Antibody variants against the S1 domain of a Fusobacterium reductase

This site asks an antibody to cover exposed aromatic rings while accommodating the charged side chains and open backbone around them. The target is the S1 motif domain of 4-hydroxy-3-methylbut-2-enyl diphosphate reductase from Fusobacterium nucleatum. Every structure here, and every gain, loss or tie, is computed rather than measured.

Target sequence: GTTVEKKIKTVADFGLFIELIKGIDGFIPTQFASKEFIKNIRDKFSEGDVVKAQVVEVNKETQKIKLSIK

Starting Fv: VH: QVQLVQSGAEVKKPGASVKVSCKASGYLDKKVAMHWVRQAPGQGLEWMGWIEFIKGFDNYAQKVQGRVTMTADTSTSTAYMDLRSLRSDDTAVYYCARIRPNTDDNVWGQGTTVTVSS VL: DIVMTQTPLSLSVTPGQPASISCKSSQSLVASNGDSDLYWYLQKPGQPPQLLIYEVSKRASGVPDRFSGSGSGTDFTLKISRVEAEDVGIYYCMQNLYNRLTFGQGTKVEIK

The two are predicted to dock like this:
């Protein structure tokens, strides 16, 4: 449920990686990147852009953190 | 151009697990996910999920959620699909596929036949 | 998830005659820029699917121009202007809206 405002580290065809803290990345799948369908995620987002996102899932076993801009 | 080469055919009993591999030869663009799609005999194509090579995030079809684990090994450019608690209706050809959205960049593995029978 | 419905499920065609396959999605595939990520595949016996059409109407490299795609919103069509023997197989539409792929049921095309 926590909201963060962080830079996009990587833009991939399947989603965005966000640097939460040094060495720890969060992931925003394309489905959670926009309320509207976007044709190509790379057309809307660039590395270095700051986005406001909410944590929607934390898997402590795999250390995987999912977020949503929606 | 990348080629996808999958592991060989498997015969399993109900309740067992199967792990199918998919090795990419040539350049692997880690910004494109690897999909897994299966096809039961005489049936259509059914998407199972994808795995990505950067951090190992996955996304699964609802029908197989809880029974499938997909992994990726970047050092060998190999994706894996592990399906557990096998049932006879899991009998299918399993394909890996690299599909870049909005393009004709579309590569499929040769398929791996998994037969689940008593 | 988005359901893709193909009609007909089977089609028997005289060589040299046209064929048309319909694909309907359970929700609009229109992106913010007006485009849709809608694909058509041909699967020949014993082979993986082969891409024919991407983005509704764009032919993949090497695909003959007798294949054409059209449509928008929820309704899409693949046309074969003159069916040849090598076109026999099962045709699938597929959507890739959010990298969660769904396929139509398939349409078997055969020669009469």
């Amino acid at each position: 449920g926590t909201t963060v405002e962080k830079k996009i580290k990587t833009v991939a065809d399947f989603g965005l990686f966000i640097e939460l803290i040094k060495g720890i990345d969060g992931f925003i799948p394309t489905q959670f990147a926009s309320k509207e369908f976007i044709k190509n995620i790379r057309d809307k987002f660039s590395e270095g852009d700051v986005v406001k996102a909410q944590v929607v899932e934390v898997n402590k076993e795999t250390q995987k953190i999912k977020l949503s801009i929606k | 151009q990348v080629q996808l080469v999958q592991s060989g055919a498997e015969v399993k009993k109900p309740g067992a697990s199967v792990k199918v591999s998919c090795k990419a030869s040539g350049y692997l663009d880690k910004k494109v996910a690897m999909h897994w799609v299966r096809q039961a005999p005489g049936q259509g194509l059914e998407w199972m999920g994808w795995i990505e090579f950067i951090k190992g995030f996955d996304n699964y079809a609802q029908k197989v959620q809880g029974r499938v684990t997909m992994t990726a090994d970047t050092s060998t450019s190999t994706a894996y699909m592990d399906l557990r608690s096998l049932r006879s209706d899991d009998t299918a050809v399993y394909y890996c596929a690299r599909i870049r959205p909005n393009t004709d960049d579309n590569v499929w593995g040769q398929g791996t036949t998994v037969t689940v029978s008593s | 998830d988005i359901v893709m419905t193909q009609t007909p499920l089977s089609l028997s065609v005289t060589p040299g005659q046209p064929a048309s396959i319909s694909c309907k999605s359970s929700q609009s595939l229109v992106a913010s820029n007006g485009d849709s990520d809608l694909y058509w595949y041909l699967q020949k016996p014993g082979q993986p699917p082969q891409l024919l059409i991407y983005e509704v109407s764009k032919r993949a490299s090497g695909v003959p121009d007798r294949f054409s795609g059209s449509g928008s919103g929820t309704d899409f069509t693949l046309k074969i202007s003159r069916v040849e023997a090598e076109d026999v197989g099962i045709y699938y539409c597929m959507q890739n809206l959010y990298n969660r792929l769904t396929f139509g049921q398939g349409t078997k095309v055969e020669i009469k």

The prefixes H: and L: mark the antibody's heavy and light chains, each numbered sequentially, and unprefixed residues belong to the target. At the start, CDR-H2 lies against Phe14, Phe17 and Phe27, CDR-H1 and CDR-H3 meet Asp13, and the light chain holds the loop bearing Phe37 and Lys39. Each design is built on and compared with the best so far, called the template.

The first design, L:N99D, is predicted to be neutral. In CDR-L3, L:Asn99 hydrogen-bonds to the Asp13 backbone. Aspartate bonds to Thr30 instead and still touches Phe14, while L:Tyr98 loses its own bond to Thr30. The exchanges appear to balance, and the template stays.

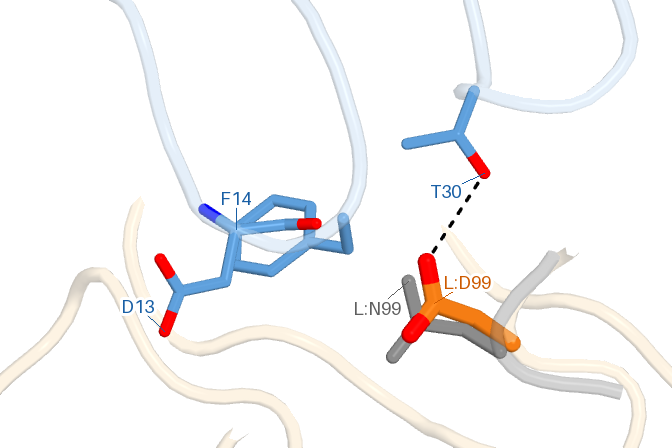
L:N99D, with the old side chain gray, the new one orange, and target residues Asp13, Phe14 and Thr30 blue. Each close-up shows one of several predicted models, with close polar atoms joined by dashes; the text goes by what most predictions agree on, which may be fewer bonds.

With H:V32I + H:P101R + H:N106T, predicted affinity rises. In CDR-H1, H:Ile32 rests against Asp13, which valine only grazed. In CDR-H3, H:Arg101 keeps proline's contact with Asp13, adds a main-chain hydrogen bond to it and bonds to the Lys39 backbone, although H:Arg100 loses its salt bridge to Asp13. Position H:106 makes no lasting contact either way. All three mutations enter the template, their separate contributions unresolved.

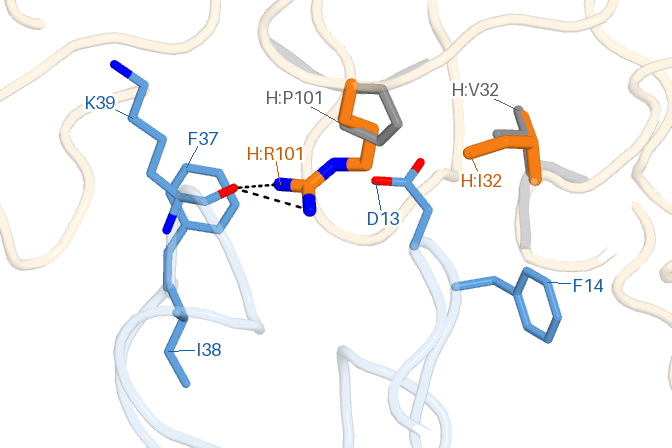
H:P101R and H:V32I with Asp13, Phe14, Phe37, Ile38 and Lys39.

H:K55I + L:A31Y is predicted to bind more tightly and becomes the template. In CDR-H2, isoleucine gives up lysine's salt bridge to Asp25 but remains against that residue and Phe17. In CDR-L1, tyrosine adds Ile38 to alanine's contacts with Phe37 and Lys39, plausibly burying more of this partly hydrophobic loop.

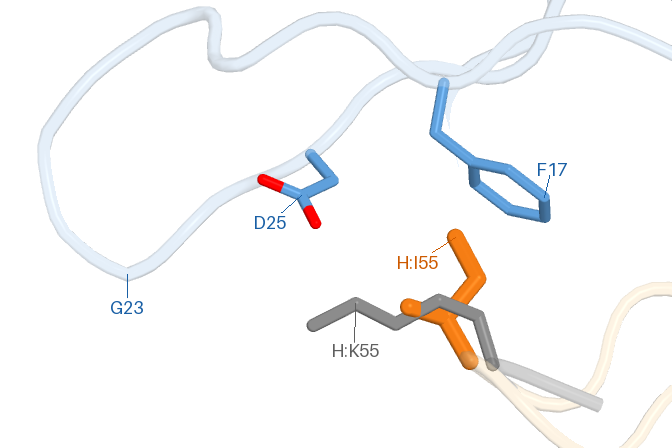
H:K55I beside Phe17, Gly23 and Asp25.

H:G56W + L:V30F ranks far worse and is dropped. In the template, the H:Gly56 backbone bonds to Lys64, and L:Val30 only brushes Phe37. The variant cannot be placed reliably on the target, so its contacts are unknown. Crowding by either new ring is possible, as is strain from replacing a loop glycine.

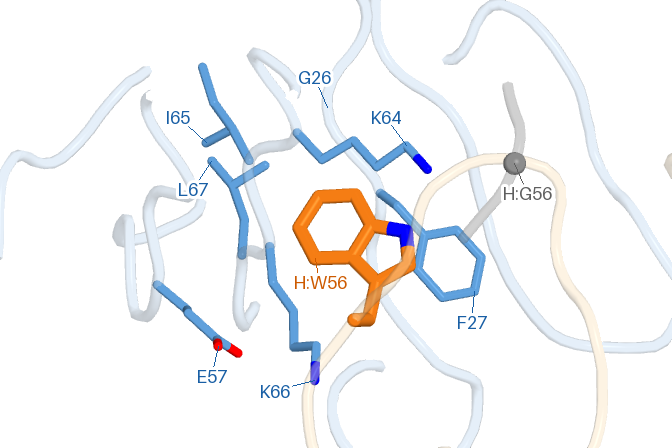
H:G56W laid onto the template's pose, near Phe27, Lys64, Ile65 and Lys66.

For H:N102R + L:S32R, the modelled interaction gets much weaker. H:Arg102 keeps asparagine's bond to the Lys39 backbone but leans on Asn40 instead of Lys39. L:Arg32 pairs with Asp43, giving up serine's hydrogen bonds to the Phe37 backbone, and L:Tyr31 leaves Phe37 and Ile38. The long side chains seem to shift the antibody along the loop, at a cost that one new salt bridge cannot repay.

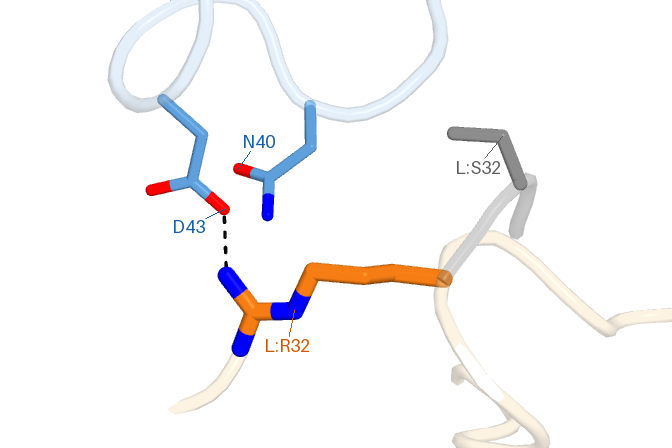
L:S32R with Asn40 and Asp43, the old binder laid onto the new pose.

The reversion L:Y31A is predicted to be deleterious. Alanine still touches Phe37 and Lys39 but no longer reaches Ile38, and new Phe37 contacts from H:Arg101 and L:Asp37 do not make up the difference. This single mutation isolates a benefit from the tyrosine, which is kept.

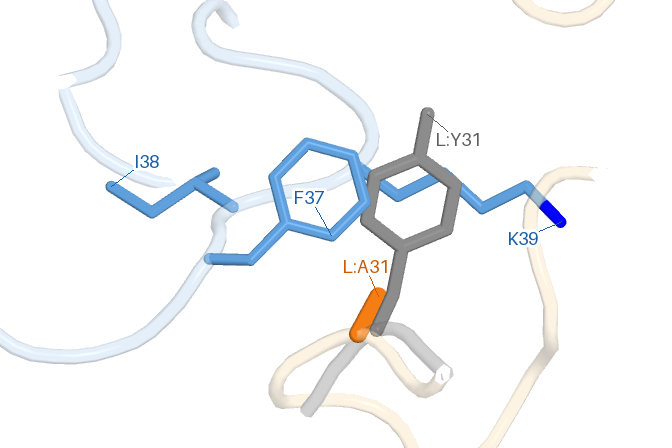
L:Y31A against Phe37, Ile38 and Lys39.

Predicted affinity falls with H:N102G + L:Y31F. Phenylalanine covers the same loop residues as tyrosine, whereas glycine loses asparagine's hydrogen bond and nearly all its contact with Lys39. That points to H:102 as the likelier cause, though a role for the tyrosine hydroxyl is not excluded.

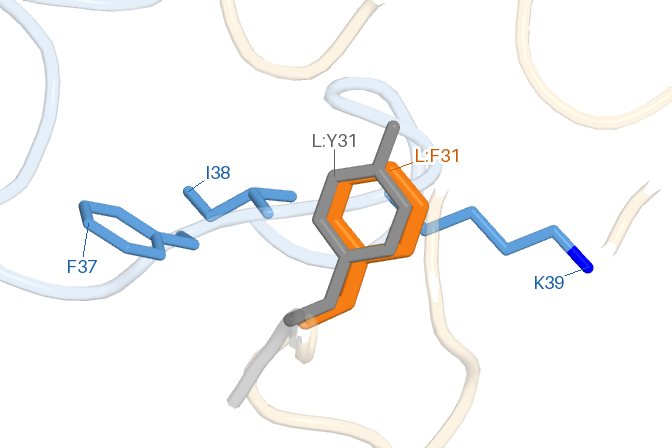
L:Y31F beside Phe37, Ile38 and Lys39.

H:I55Y + L:Y31D is predicted to bind far more weakly. H:Tyr55 reaches beyond Phe17 and Asp25 to Lys9, Thr10 and Lys64, but H:Ile54 loses Phe17 and H:Gly56 its bond to Lys64. L:Asp31 retains only Lys39, abandoning Phe37 and Ile38. Either the rearranged CDR-H2 or a short acid beside those hydrophobic residues could be responsible.

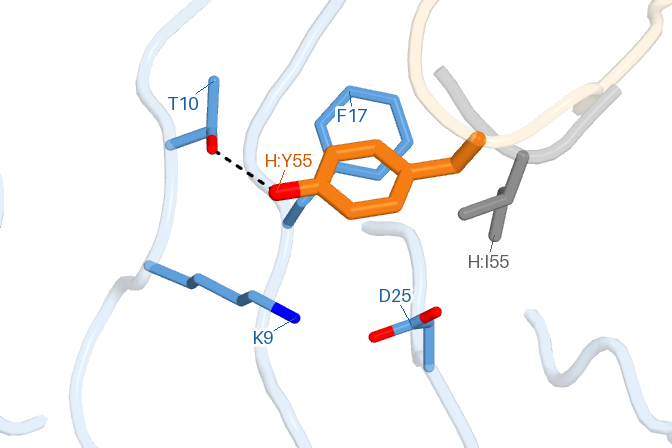
H:I55Y among Lys9, Thr10, Phe17 and Asp25.

The design L:Y31E + L:N33D + L:Y98T ranks worse. L:Asp33 adds a salt bridge to asparagine's contact with Lys39, but L:Glu31 loses Phe37 and Ile38, and L:Thr98 keeps Phe37 while losing Gln31. Lys39 already has acidic partners in L:Asp35 and L:Glu55, so another probably offers too little to offset the lost aromatic packing.

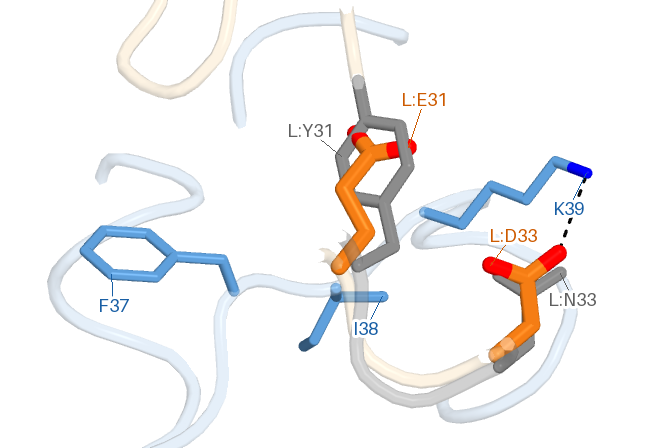
L:Y31E and L:N33D around Phe37, Ile38 and Lys39.

L:L97I is predicted to be beneficial and joins the template. Both isomers sit against Phe37 from CDR-L3, and the only other change is that L:Ser32 leaves Glu36. The contacts do not explain the gain, though branching nearer the backbone may improve the fit.

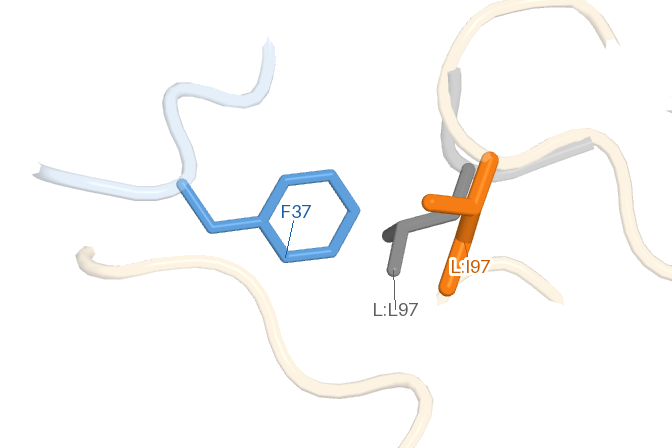
L:L97I next to Phe37.

Restoring proline with H:R101P leaves predicted affinity about the same. The hydrogen bonds from H:Arg101 to Asp13 and Lys39 disappear, but proline touches Asp13 and H:Arg100 regains its salt bridge there. Arginine stays in the template, although its earlier companions, H:V32I and H:N106T, now look likelier sources of that design's gain.

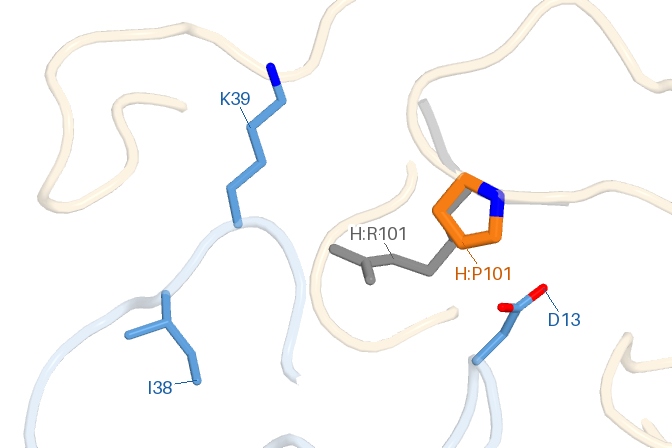
H:R101P with Asp13, Ile38 and Lys39.

With H:E52D, predicted affinity falls sharply. In CDR-H2, glutamate spans Phe14 and Phe17, while aspartate reaches only Phe14, and nearby H:Phe57 loses Ile65. Since the charge is unchanged, length probably matters: one methylene fewer leaves less nonpolar surface for the rings and moves the carboxylate.

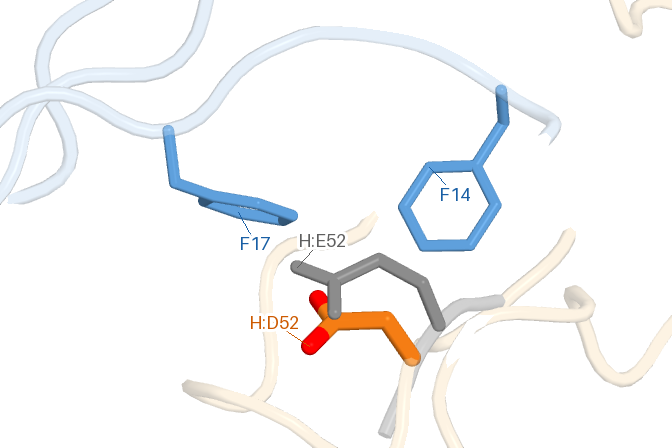
H:E52D beside Phe14 and Phe17.

L:Y31P makes the modelled interaction much weaker. Like alanine, proline keeps Phe37 and Lys39 and loses Ile38, but here the salt bridge from L:Asp35 to Lys39 also breaks. Proline's constrained backbone may reshape CDR-L1, which would account for the heavy penalty.

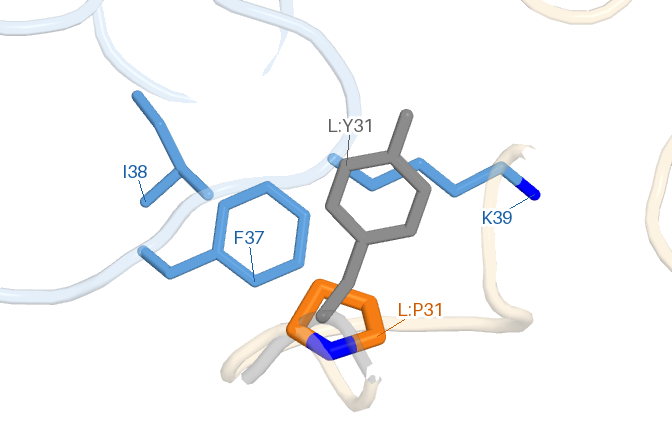
L:Y31P facing Phe37, Ile38 and Lys39.

H:F57L + L:N99D is predicted to be strongly deleterious. Leucine holds Phe27 and Lys64 and picks up Phe17, but loses Ile65 and Lys66. Meanwhile H:Trp50 leaves Phe27 and H:Glu52 leaves Phe17. Position L:99 still touches Phe14, and its mutation alone was neutral on the starting template, so suspicion falls on the missing ring.

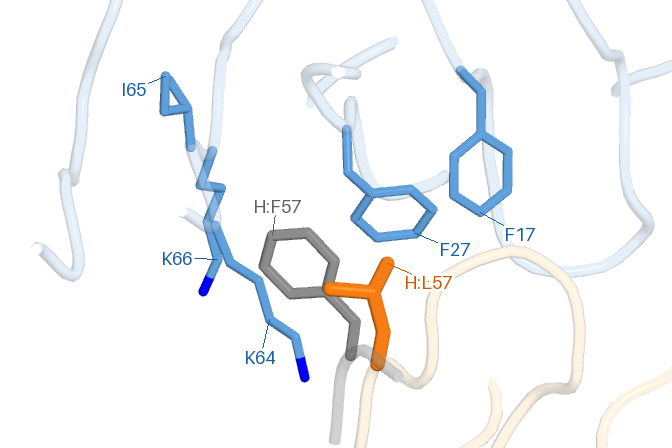
H:F57L among Phe17, Phe27, Lys64, Ile65 and Lys66.

H:F57I + L:Y31H + L:Y98W ranks far worse. H:Ile57 also loses Ile65 and Lys66, and L:His31 loses Ile38, while L:Trp98 preserves tyrosine's contacts with Thr30, Gln31 and Phe37. The first two mutations echo earlier losses and are the probable causes, though none is isolated.

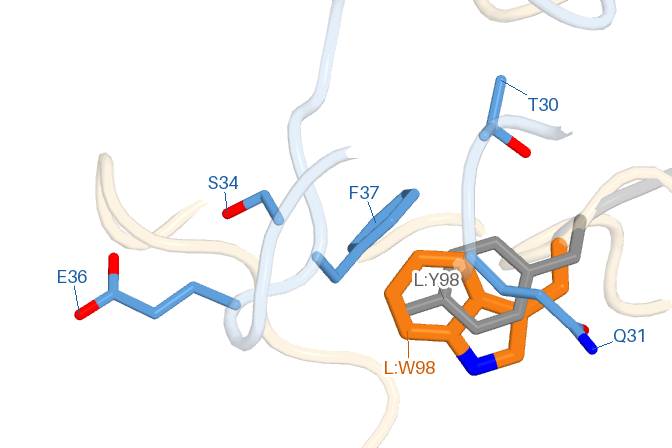
L:Y98W near Thr30, Gln31 and Phe37.

The best design overall carries H:V32I + H:K55I + H:P101R + H:N106T + L:A31Y + L:L97I, and is predicted to bind far more tightly than the start.

Final Fv: VH: QVQLVQSGAEVKKPGASVKVSCKASGYLDKKIAMHWVRQAPGQGLEWMGWIEFIIGFDNYAQKVQGRVTMTADTSTSTAYMDLRSLRSDDTAVYYCARIRRNTDDTVWGQGTTVTVSS VL: DIVMTQTPLSLSVTPGQPASISCKSSQSLVYSNGDSDLYWYLQKPGQPPQLLIYEVSKRASGVPDRFSGSGSGTDFTLKISRVEAEDVGIYYCMQNIYNRLTFGQGTKVEIK

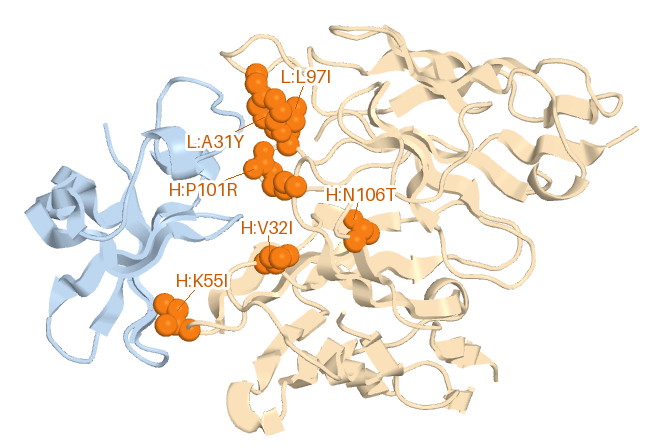
The final complex, with the target pale blue, the binder pale orange and side chains that differ from the start as orange spheres.

The predictions favor a binder that covers two patches. Over Phe14, Phe17, Phe27 and the strand from Lys64 to Lys66, they favor phenylalanine at H:57 and the full length of glutamate at H:52, alongside H:Trp50, which was never varied. On the loop from Phe37 to Lys39, they favor a large aromatic residue at L:31 that reaches Ile38, with tyrosine best supported, and isoleucine at L:97. Around these, L:Ser32 and H:Asn102 bond to the target backbone, and L:Asp35 and L:Glu55 pair with Lys39.

Position H:101 accepts arginine or proline, and L:99 accepts asparagine or aspartate, at least in the starting design. The models disfavor a shortened H:52 and alanine or proline at L:31. On the less certain evidence of combined mutations, they also disfavor acids or histidine at L:31, aliphatic residues at H:57, glycine at H:102, and added bulk at H:56, H:102, L:30 or L:32. An extra salt bridge does not rescue any design here that gives up aromatic packing on the loop.